# A helical minibinder against an R3H domain-containing protein

The binder covered a mostly helical surface of an R3H domain-containing protein, where leucines, alanines and other nonpolar residues formed a patch bordered by charged side chains.

Target sequence: MTDTDTTAPEATEAGTDTLTRLEQEGEIAADYLEGLLDIADLDGDIDMDVEADRAVVSVVSEGTSRDLQKLVGRDGEVLEALQELTRLAVHRETGDRSRLMLDIAGFRARKREELTELGEQAAKEAKRSGEPVKLRPMTPFERKVVHDAVKAAGLRSESEGEEPQRCVVVLP

Starting binder, 81 residues: DEEDVEEYMEILEKIKEFAKREAAGGDEEEKKKLLSFVEQMYDIAKEAKSPKVLKAVIIVLAVILYQYIEKRIRRRRRRKR

Here is the predicted structure of the unmutated complex.
């Protein structure tokens, strides 16, 4: 009766409020990272976006990204630390926990592209051979990227084993 | 773990003192920026009292101090070609 009347004119305000909060997270993170880049005397541009209900902040350079690799570290160890601290800097200023994603020098983007190709190739092999294809052990994030790539190729896949030996198996 | 927190805090104190020594002879503006950042990171680590956060702070401070020192070394070198 009155239930349908409440949905018509103002249905999007909660979504708009969320977008504003995520944009604020990005601005706070950018300010934090600019200060860090200045102290380290590193060149970088900061791109801000919102994806999948998260602030996404990327530090990039137009030229060689060799100096920015110092902020990525071996296997992204420094990047992970920076993401954690950037989230805390946001939390201290807003009062809300942040699920912000940080990328530097395209590290996460390149990793995602590589894993997507791996999943696509595994799907092609499974189709060709008619047998399951078992991939190397991966982290949960890496397995998700591979699962998504296999699904996009029209096949199914499963995770098998225990961490840290858990891997993706692509089914024909 | 409480033991990891205490150990990481000791490392963090040493890093903070190292930063003060390394900044002492530097440009005043750069010194101010470095020490302000170190203090901010120290406060974050102390308030969190979390091994994960403390480790992240130590990693980031180590990288930043390395860059700061490397920058000063570059400025001292004569340019030759």
């Amino acid at each position: 009766m009155t239930d349908t009347d409440t949905t018509a004119p103002e249905a999007t305000e909660a979504g708009t409020d969320t977008l504003t909060r995520l944009e604020q997270e990005g601005e706070i993170a950018a300010d934090y990272l600019e200060g860090l880049l200045d102290i380290a005397d590193l060149d970088g541009d900061i791109d801000m976006d919102v994806e999948a209900d998260r602030a996404v902040v990327s530090v990039v350079s137009e030229g060689t990204s060799r100096d920015l690799q110092k902020l990525v570290g071996r296997d992204g160890e420094v990047l992970e630390a920076l993401q954690e601290l950037t989230r805390l800097a946001v939390h201290r200023e807003t009062g809300d926990r942040s699920r912000l994603m940080l990328d530097i020098a395209g590290f996460r983007a390149r990793k995602r592209e590589e894993l997507t190709e791996l999943g696509e190739q595994a799907a092609k092999e499974a189709k060709r051979s008619g047998e399951p294809v078992k991939l190397r052990p991966m982290t949960p994030f890496e397995r998700k990227v591979v699962h998504d790539a296999v699904k996009a190729a029209g096949l199914r896949s499963e995770s098998e084993g225990e961490e840290p030996q858990r891997c993706v198996v692509v089914l024909p | 773990d409480e033991e990891d927190v205490e150990e990481y805090m000791e490392i963090l104190e040493k890093i903070k003192e190292f930063a003060k020594r390394e900044a002492a002879g530097g440009d005043e503006e750069e010194k101010k920026k470095l020490l302000s950042f170190v203090e901010q990171m120290y406060d974050i680590a102390k308030e969190a009292k979390s091994p994960k956060v403390l480790k992240a702070v130590i990693i980031v401070l180590a990288v930043i101090l390395y860059q700061y020192i490397e920058k000063r070394i570059r400025r001292r070198r004569r340019r030759k070609r």

The binder's second helix lay across target Y32, L36 and I39 and reached toward L88 and R92. Its third helix ran from target L88, past L85, A81 and V78, to A40, D41 and K70. All the structures and effects described here came from computational prediction, and none was confirmed by experiment.

## Around target Y32 and I39

The first step, M41N, made predicted binding much stronger. On the binder's second helix, M41 had rested against target Y32 and L85. The shorter asparagine let go of L85 but stayed against Y32 and formed a hydrogen bond with it. Elsewhere, binder I64 picked up target I39, and binder Q67 lost its hydrogen bond to target K70. A compact polar residue may fit beside the tyrosine more comfortably than a long nonpolar one. This design became the current lead.

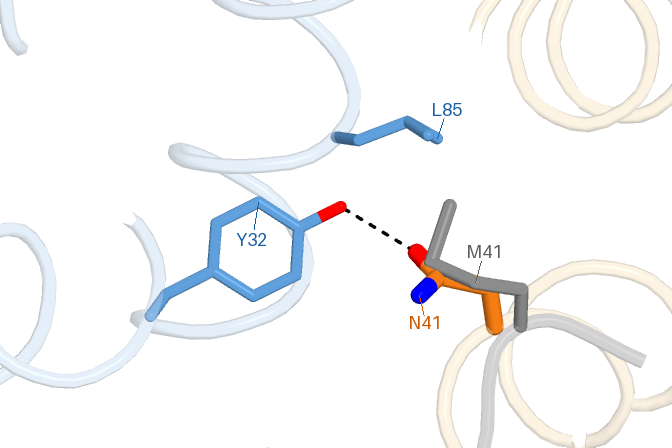
M41N beside target Y32 and L85, with the old side chain in gray, the new one in orange and target residues in blue. The close-ups each come from a single predicted structure, whose polar contacts are dashed; the text counts only contacts that most of the models share.

With N41F/I44Y/V57F/Q67E, predicted binding was far weaker. Binder F41 regained target L85 at the expense of the hydrogen bond to Y32, while Y44 lost target A89 and F57 stayed on L85. Binder E67 formed a salt bridge to target K70, but the bridge from binder E70 disappeared. The added aromatic rings may have crowded the interface, although no single substitution can be blamed.

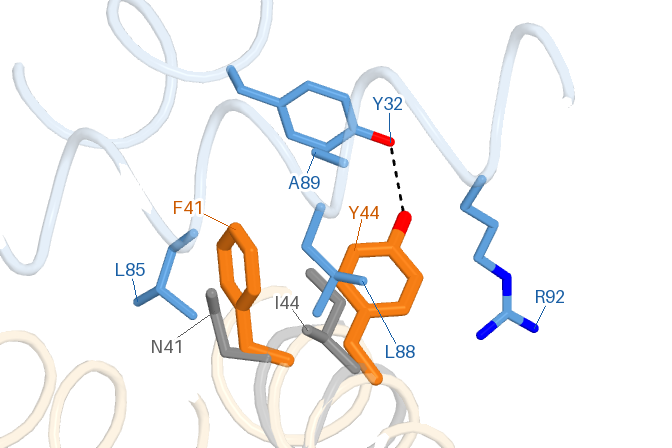
I44Y and N41F with target Y32, L85, L88, A89 and R92.

Y68F, on the third helix, left predicted binding essentially unchanged. Either ring only grazed target I39, so the tyrosine hydroxyl probably contributed little. The hydrogen bond from binder Q67 to target K70 returned without evident benefit, and the current lead kept Y68.

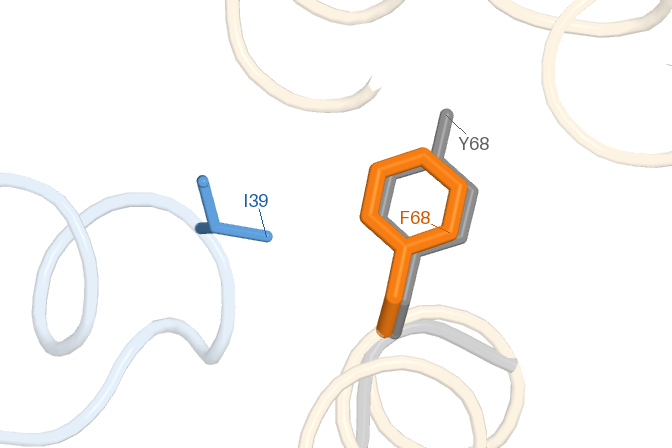
Y68F near target I39.

Next came F37L/I59H/I64L/K71R, which greatly weakened predicted binding. In the current lead, binder F37 covered target Y32, L36 and I39, with I64 sharing the latter two. Binder I59 lay against target E77, V78 and A81, and K71 against target D41. The variant could not be placed reliably on the target, so there were no trustworthy new contacts to explain the loss. It was dropped.

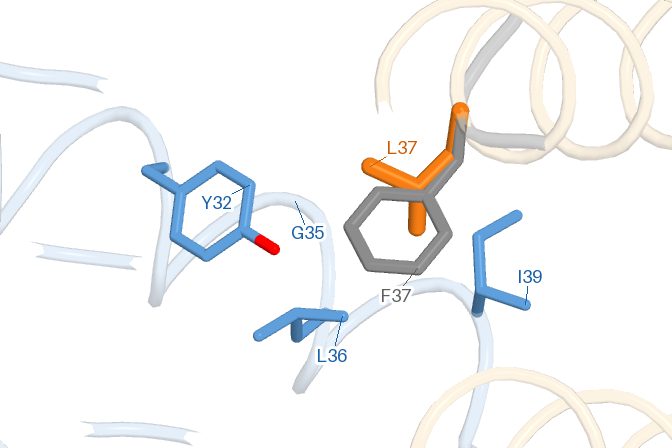
F37L with target Y32, G35, L36 and I39.

N41S made no appreciable difference to predicted binding. The serine only brushed target Y32, without the asparagine's hydrogen bond, and binder A56 lost touch with target L85. This suggests that the earlier gain at position 41 owed more to replacing methionine with something small and polar than to that particular hydrogen bond. N41 stayed.

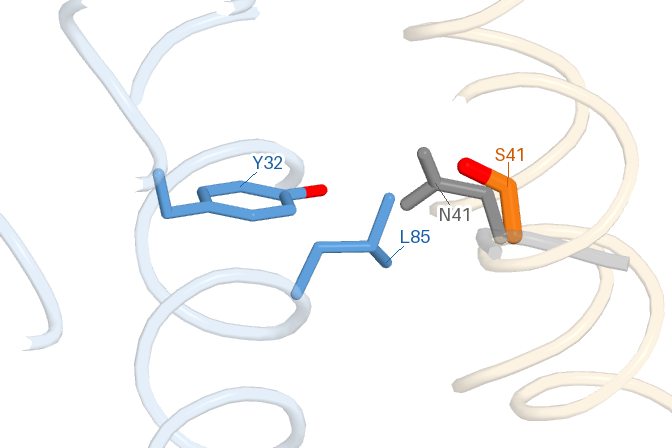
N41S beside target Y32 and L85.

Predicted binding became much weaker with K33A/L34F/I59L/I64M. Alanine removed the salt bridge from binder K33 to target D38, L59 no longer reached target A81, and binder Q40 came off target Y32. There were gains too, as F34 settled against target I39 and M64 extended to target A40. The additional nonpolar contact evidently did not compensate, but the cost cannot be assigned to any one change, and none was kept.

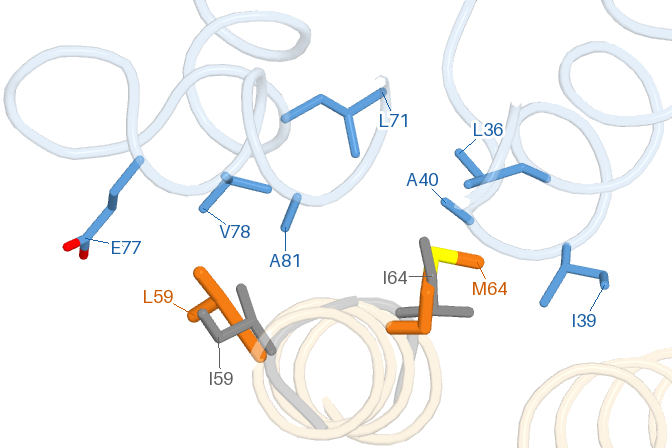
I64M and I59L among target L36, I39, A40, E77, V78 and A81.

K33M/F37Y/K52F/V60F sharply weakened predicted binding and was discarded. Binder K33 had paired with target D38, F37 had covered the patch around target L36, and K52 had only skimmed target E84. V60 had sat centrally, against target A81, L82 and L85. A phenylalanine might be too large there, but the variant's position on the target was too uncertain to check that idea.

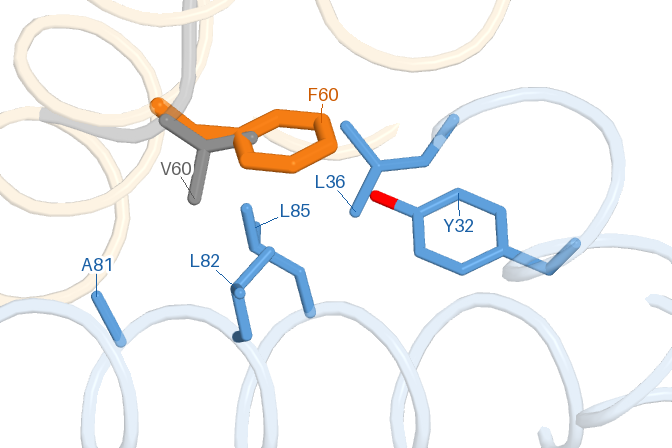
V60F with target Y32, L36, A81, L82 and L85.

## From target Y32 across to L85, L88 and R92

The single substitution Q40E gave weaker predicted binding. On the second helix, the glutamine had leaned against target Y32, whereas the glutamate made only glancing contact with Y32 and R92. The two side chains are nearly the same size, so charge is the likely cause: a carboxylate is costly to withdraw from water, and this one formed no salt bridge with the arginine in return. Q40 was retained.

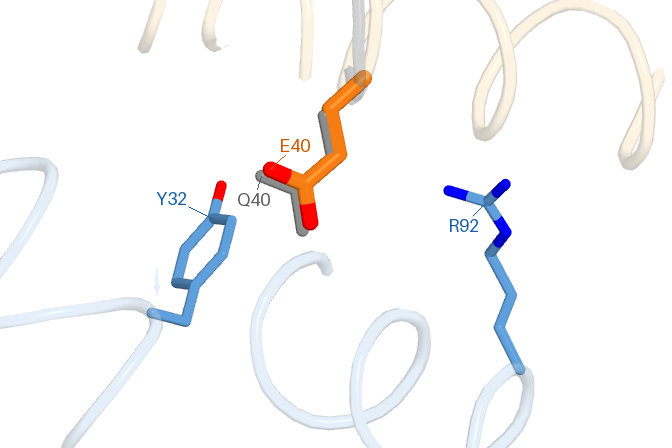
Q40E near target Y32 and R92.

F37I weakened predicted binding as well. The isoleucine held on to target L36 and I39 and added G35, but lost Y32. Around it, binder L34 gained contact with target I39 while binder I64 lost it. Hydrophobicity alone therefore seemed insufficient, perhaps because a flat ring can span the distance from Y32 to I39 and a short branched chain cannot. The current lead kept its phenylalanine.

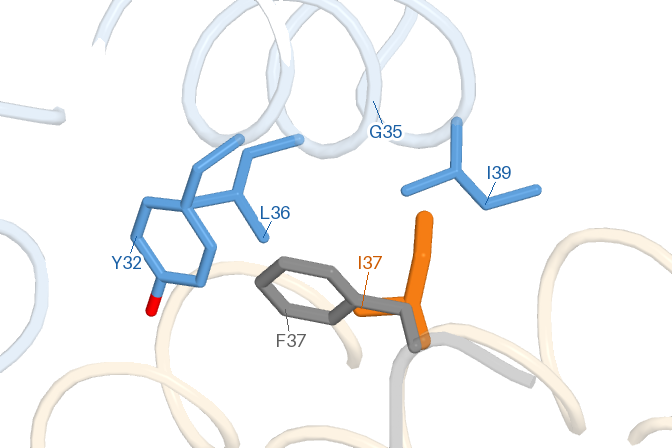
F37I against target Y32, G35, L36 and I39.

After V57P, predicted binding was weaker than for the current lead. Proline still touched target L85, as valine had, but binder A56 lost L85 and binder I44 lost target R92, even as binder D43 gained a salt bridge to that arginine. Proline lacks the backbone NH used in helical hydrogen bonding, so it may have distorted the third helix. The valine remained.

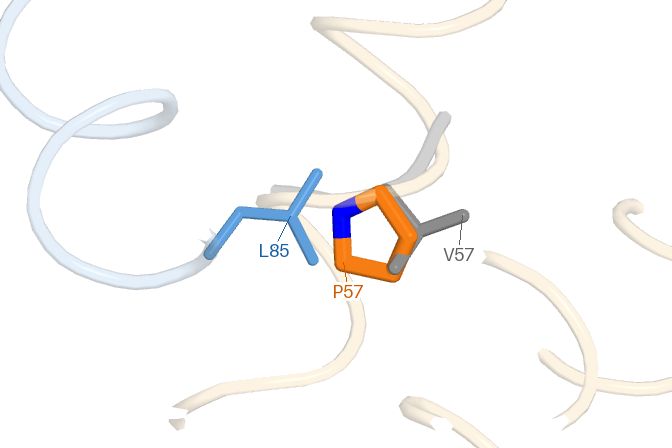
V57P next to target L85.

V53L produced far weaker predicted binding and was not carried forward. Both residues, early in the third helix, contacted target L88. Binder K52 gained target E84, and binder Q40 lost target Y32. These modest shifts do not explain so large an effect, although the site may simply lack room for a longer side chain.

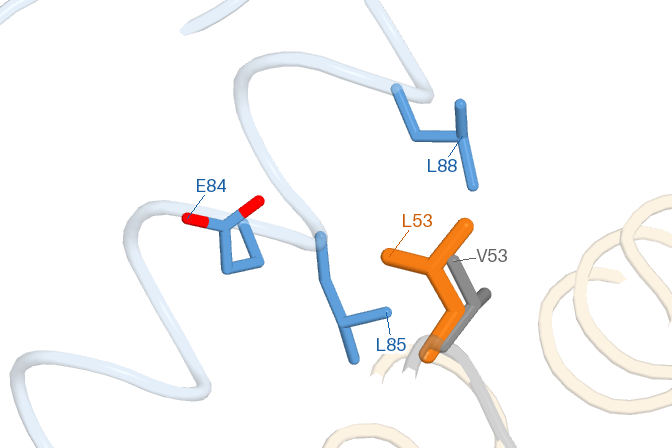
V53L with target E84, L85 and L88.

## Target V78, A40 and K70, and the periphery

I59L/V63I/I64V/Q67L, all on the third helix, strengthened predicted binding. Binder L59 kept target V78 while giving up E77 and A81, I63 stayed on V78, and V64 preserved the contacts with target L36 and I39. L67 remained against target A40 but left K70, and binder E47 now lay against its salt-bridge partner, target R92.

Leucine may suit the methyl group of A40 better than glutamine did, or the reshaped aliphatic face may fit better as a whole. No substitution was isolated, and I59L had also appeared in a combination with much weaker predicted binding. All four joined M41N in the current lead.

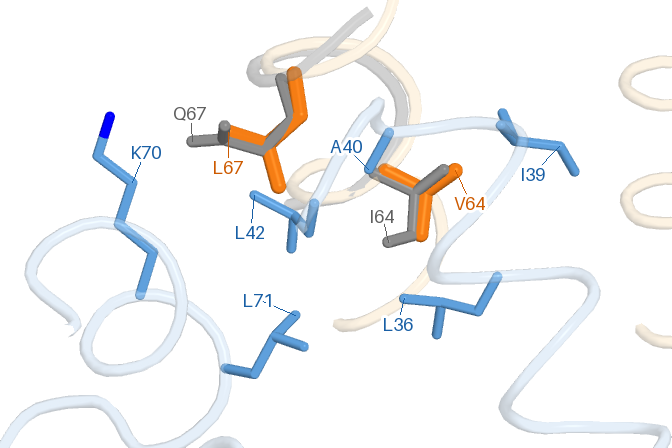
I64V and Q67L with target L36, I39, A40, L42, K70 and L71.

The following step, F37H/L59R/V64T/E70A, left predicted binding much weaker. Binder H37 touched the same residues as the phenylalanine, and R59 gained a salt bridge to target E77. However, T64 lost target L36, A70 could not bridge to target K70, and binder I44 slipped off target R92. Placing polar groups on a nonpolar surface plausibly contributed, as may the lost bridge. The set was rejected.

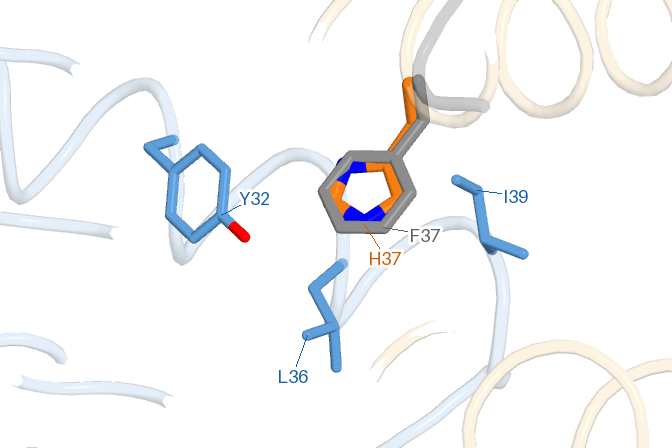
F37H against target Y32, L36 and I39.

Predicted binding held about level with E6R. This position lay on the binder's first helix, and neither residue engaged the target in any lasting way, which probably explains why reversing the charge mattered so little. E6 stayed.

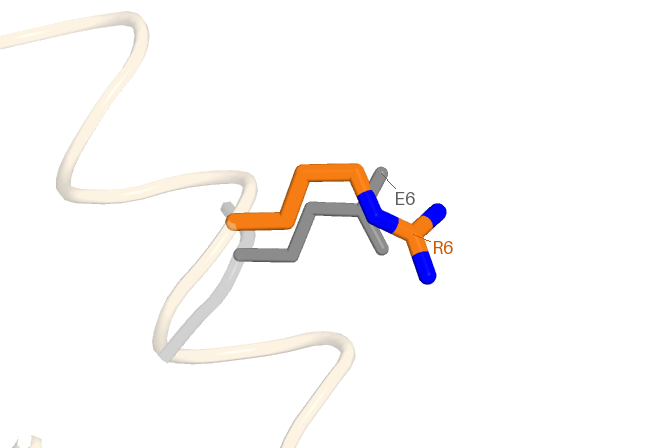
E6R on the binder, with no target residue close enough to be drawn.

For L34F/I63E/L67K/E70Q, predicted binding was far weaker, and the current lead stood. Binder L34 had been at the fringe of target I39, while I63 had met target V78, L67 had met target A40, and E70 had paired with target K70. No dependable arrangement of the new complex emerged, so any explanation is tentative. Charges at 63 and 67 would face nonpolar partners, and the new lysine might also repel target K70.

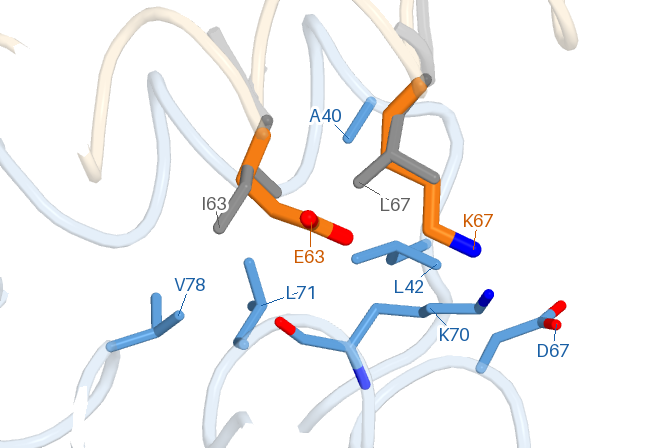
L67K and I63E with target A40, L42, D67, K70, L71 and V78.

K32S had little effect on predicted binding. Although it sat on the second helix next to binder K33, neither the lysine nor the serine made persistent contact with the target. The substitution was not adopted.

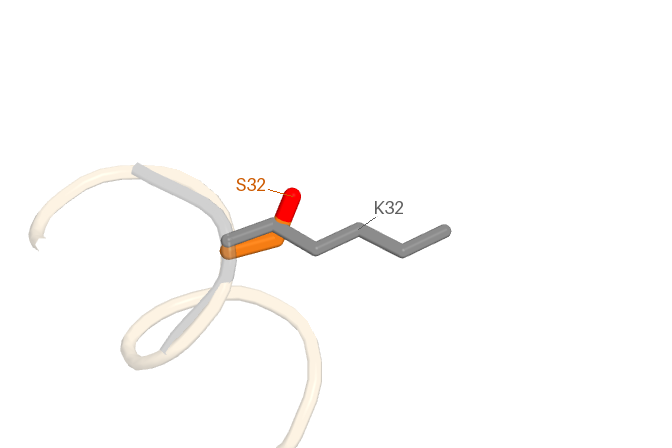
K32S on the binder, with no target residue near enough to show.

## The complete interface

The best design overall was M41N/I59L/V63I/I64V/Q67L. Its predicted binding was much stronger than that of the starting binder, and its interface was modelled with confidence.

Final sequence: DEEDVEEYMEILEKIKEFAKREAAGGDEEEKKKLLSFVEQNYDIAKEAKSPKVLKAVILVLAIVLYLYIEKRIRRRRRRKR

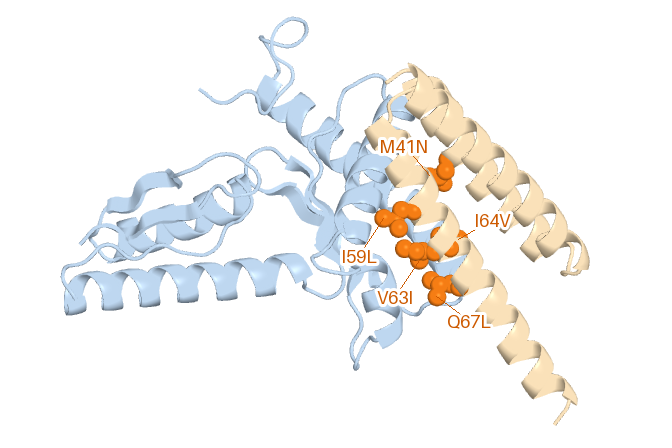
The whole final complex, with the target in pale blue, the binder in pale orange and the side chains that differ from the start as orange spheres.

## What this surface wants from a binder

Around target Y32, the predictions favored phenylalanine at binder position 37, neutral glutamine at 40, and a small polar residue at 41, where asparagine and serine served about equally.

Along the third helix they favored an aliphatic face. Binder V53, A56, V57 and V60 covered the stretch from target A81 to L88, joined by I44 from the second helix. Binder L59 and I63 met target V78, V64 met L36 and I39, and L67 met A40, although these four were supported only as a group. At the rim, the best design kept salt bridges from binder K33, E47 and E70 to target D38, R92 and K70, respectively, none of them tested alone.

Single substitutions argued against methionine at binder position 41, isoleucine at 37, glutamate at 40, leucine at 53 and proline at 57. Less directly, the combined steps argued against adding several aromatic rings or putting polar and charged groups on the aliphatic face. Overall, the predictions favored compact nonpolar side chains in the center, the existing aromatic ring at 37, and complementary charges at the edge.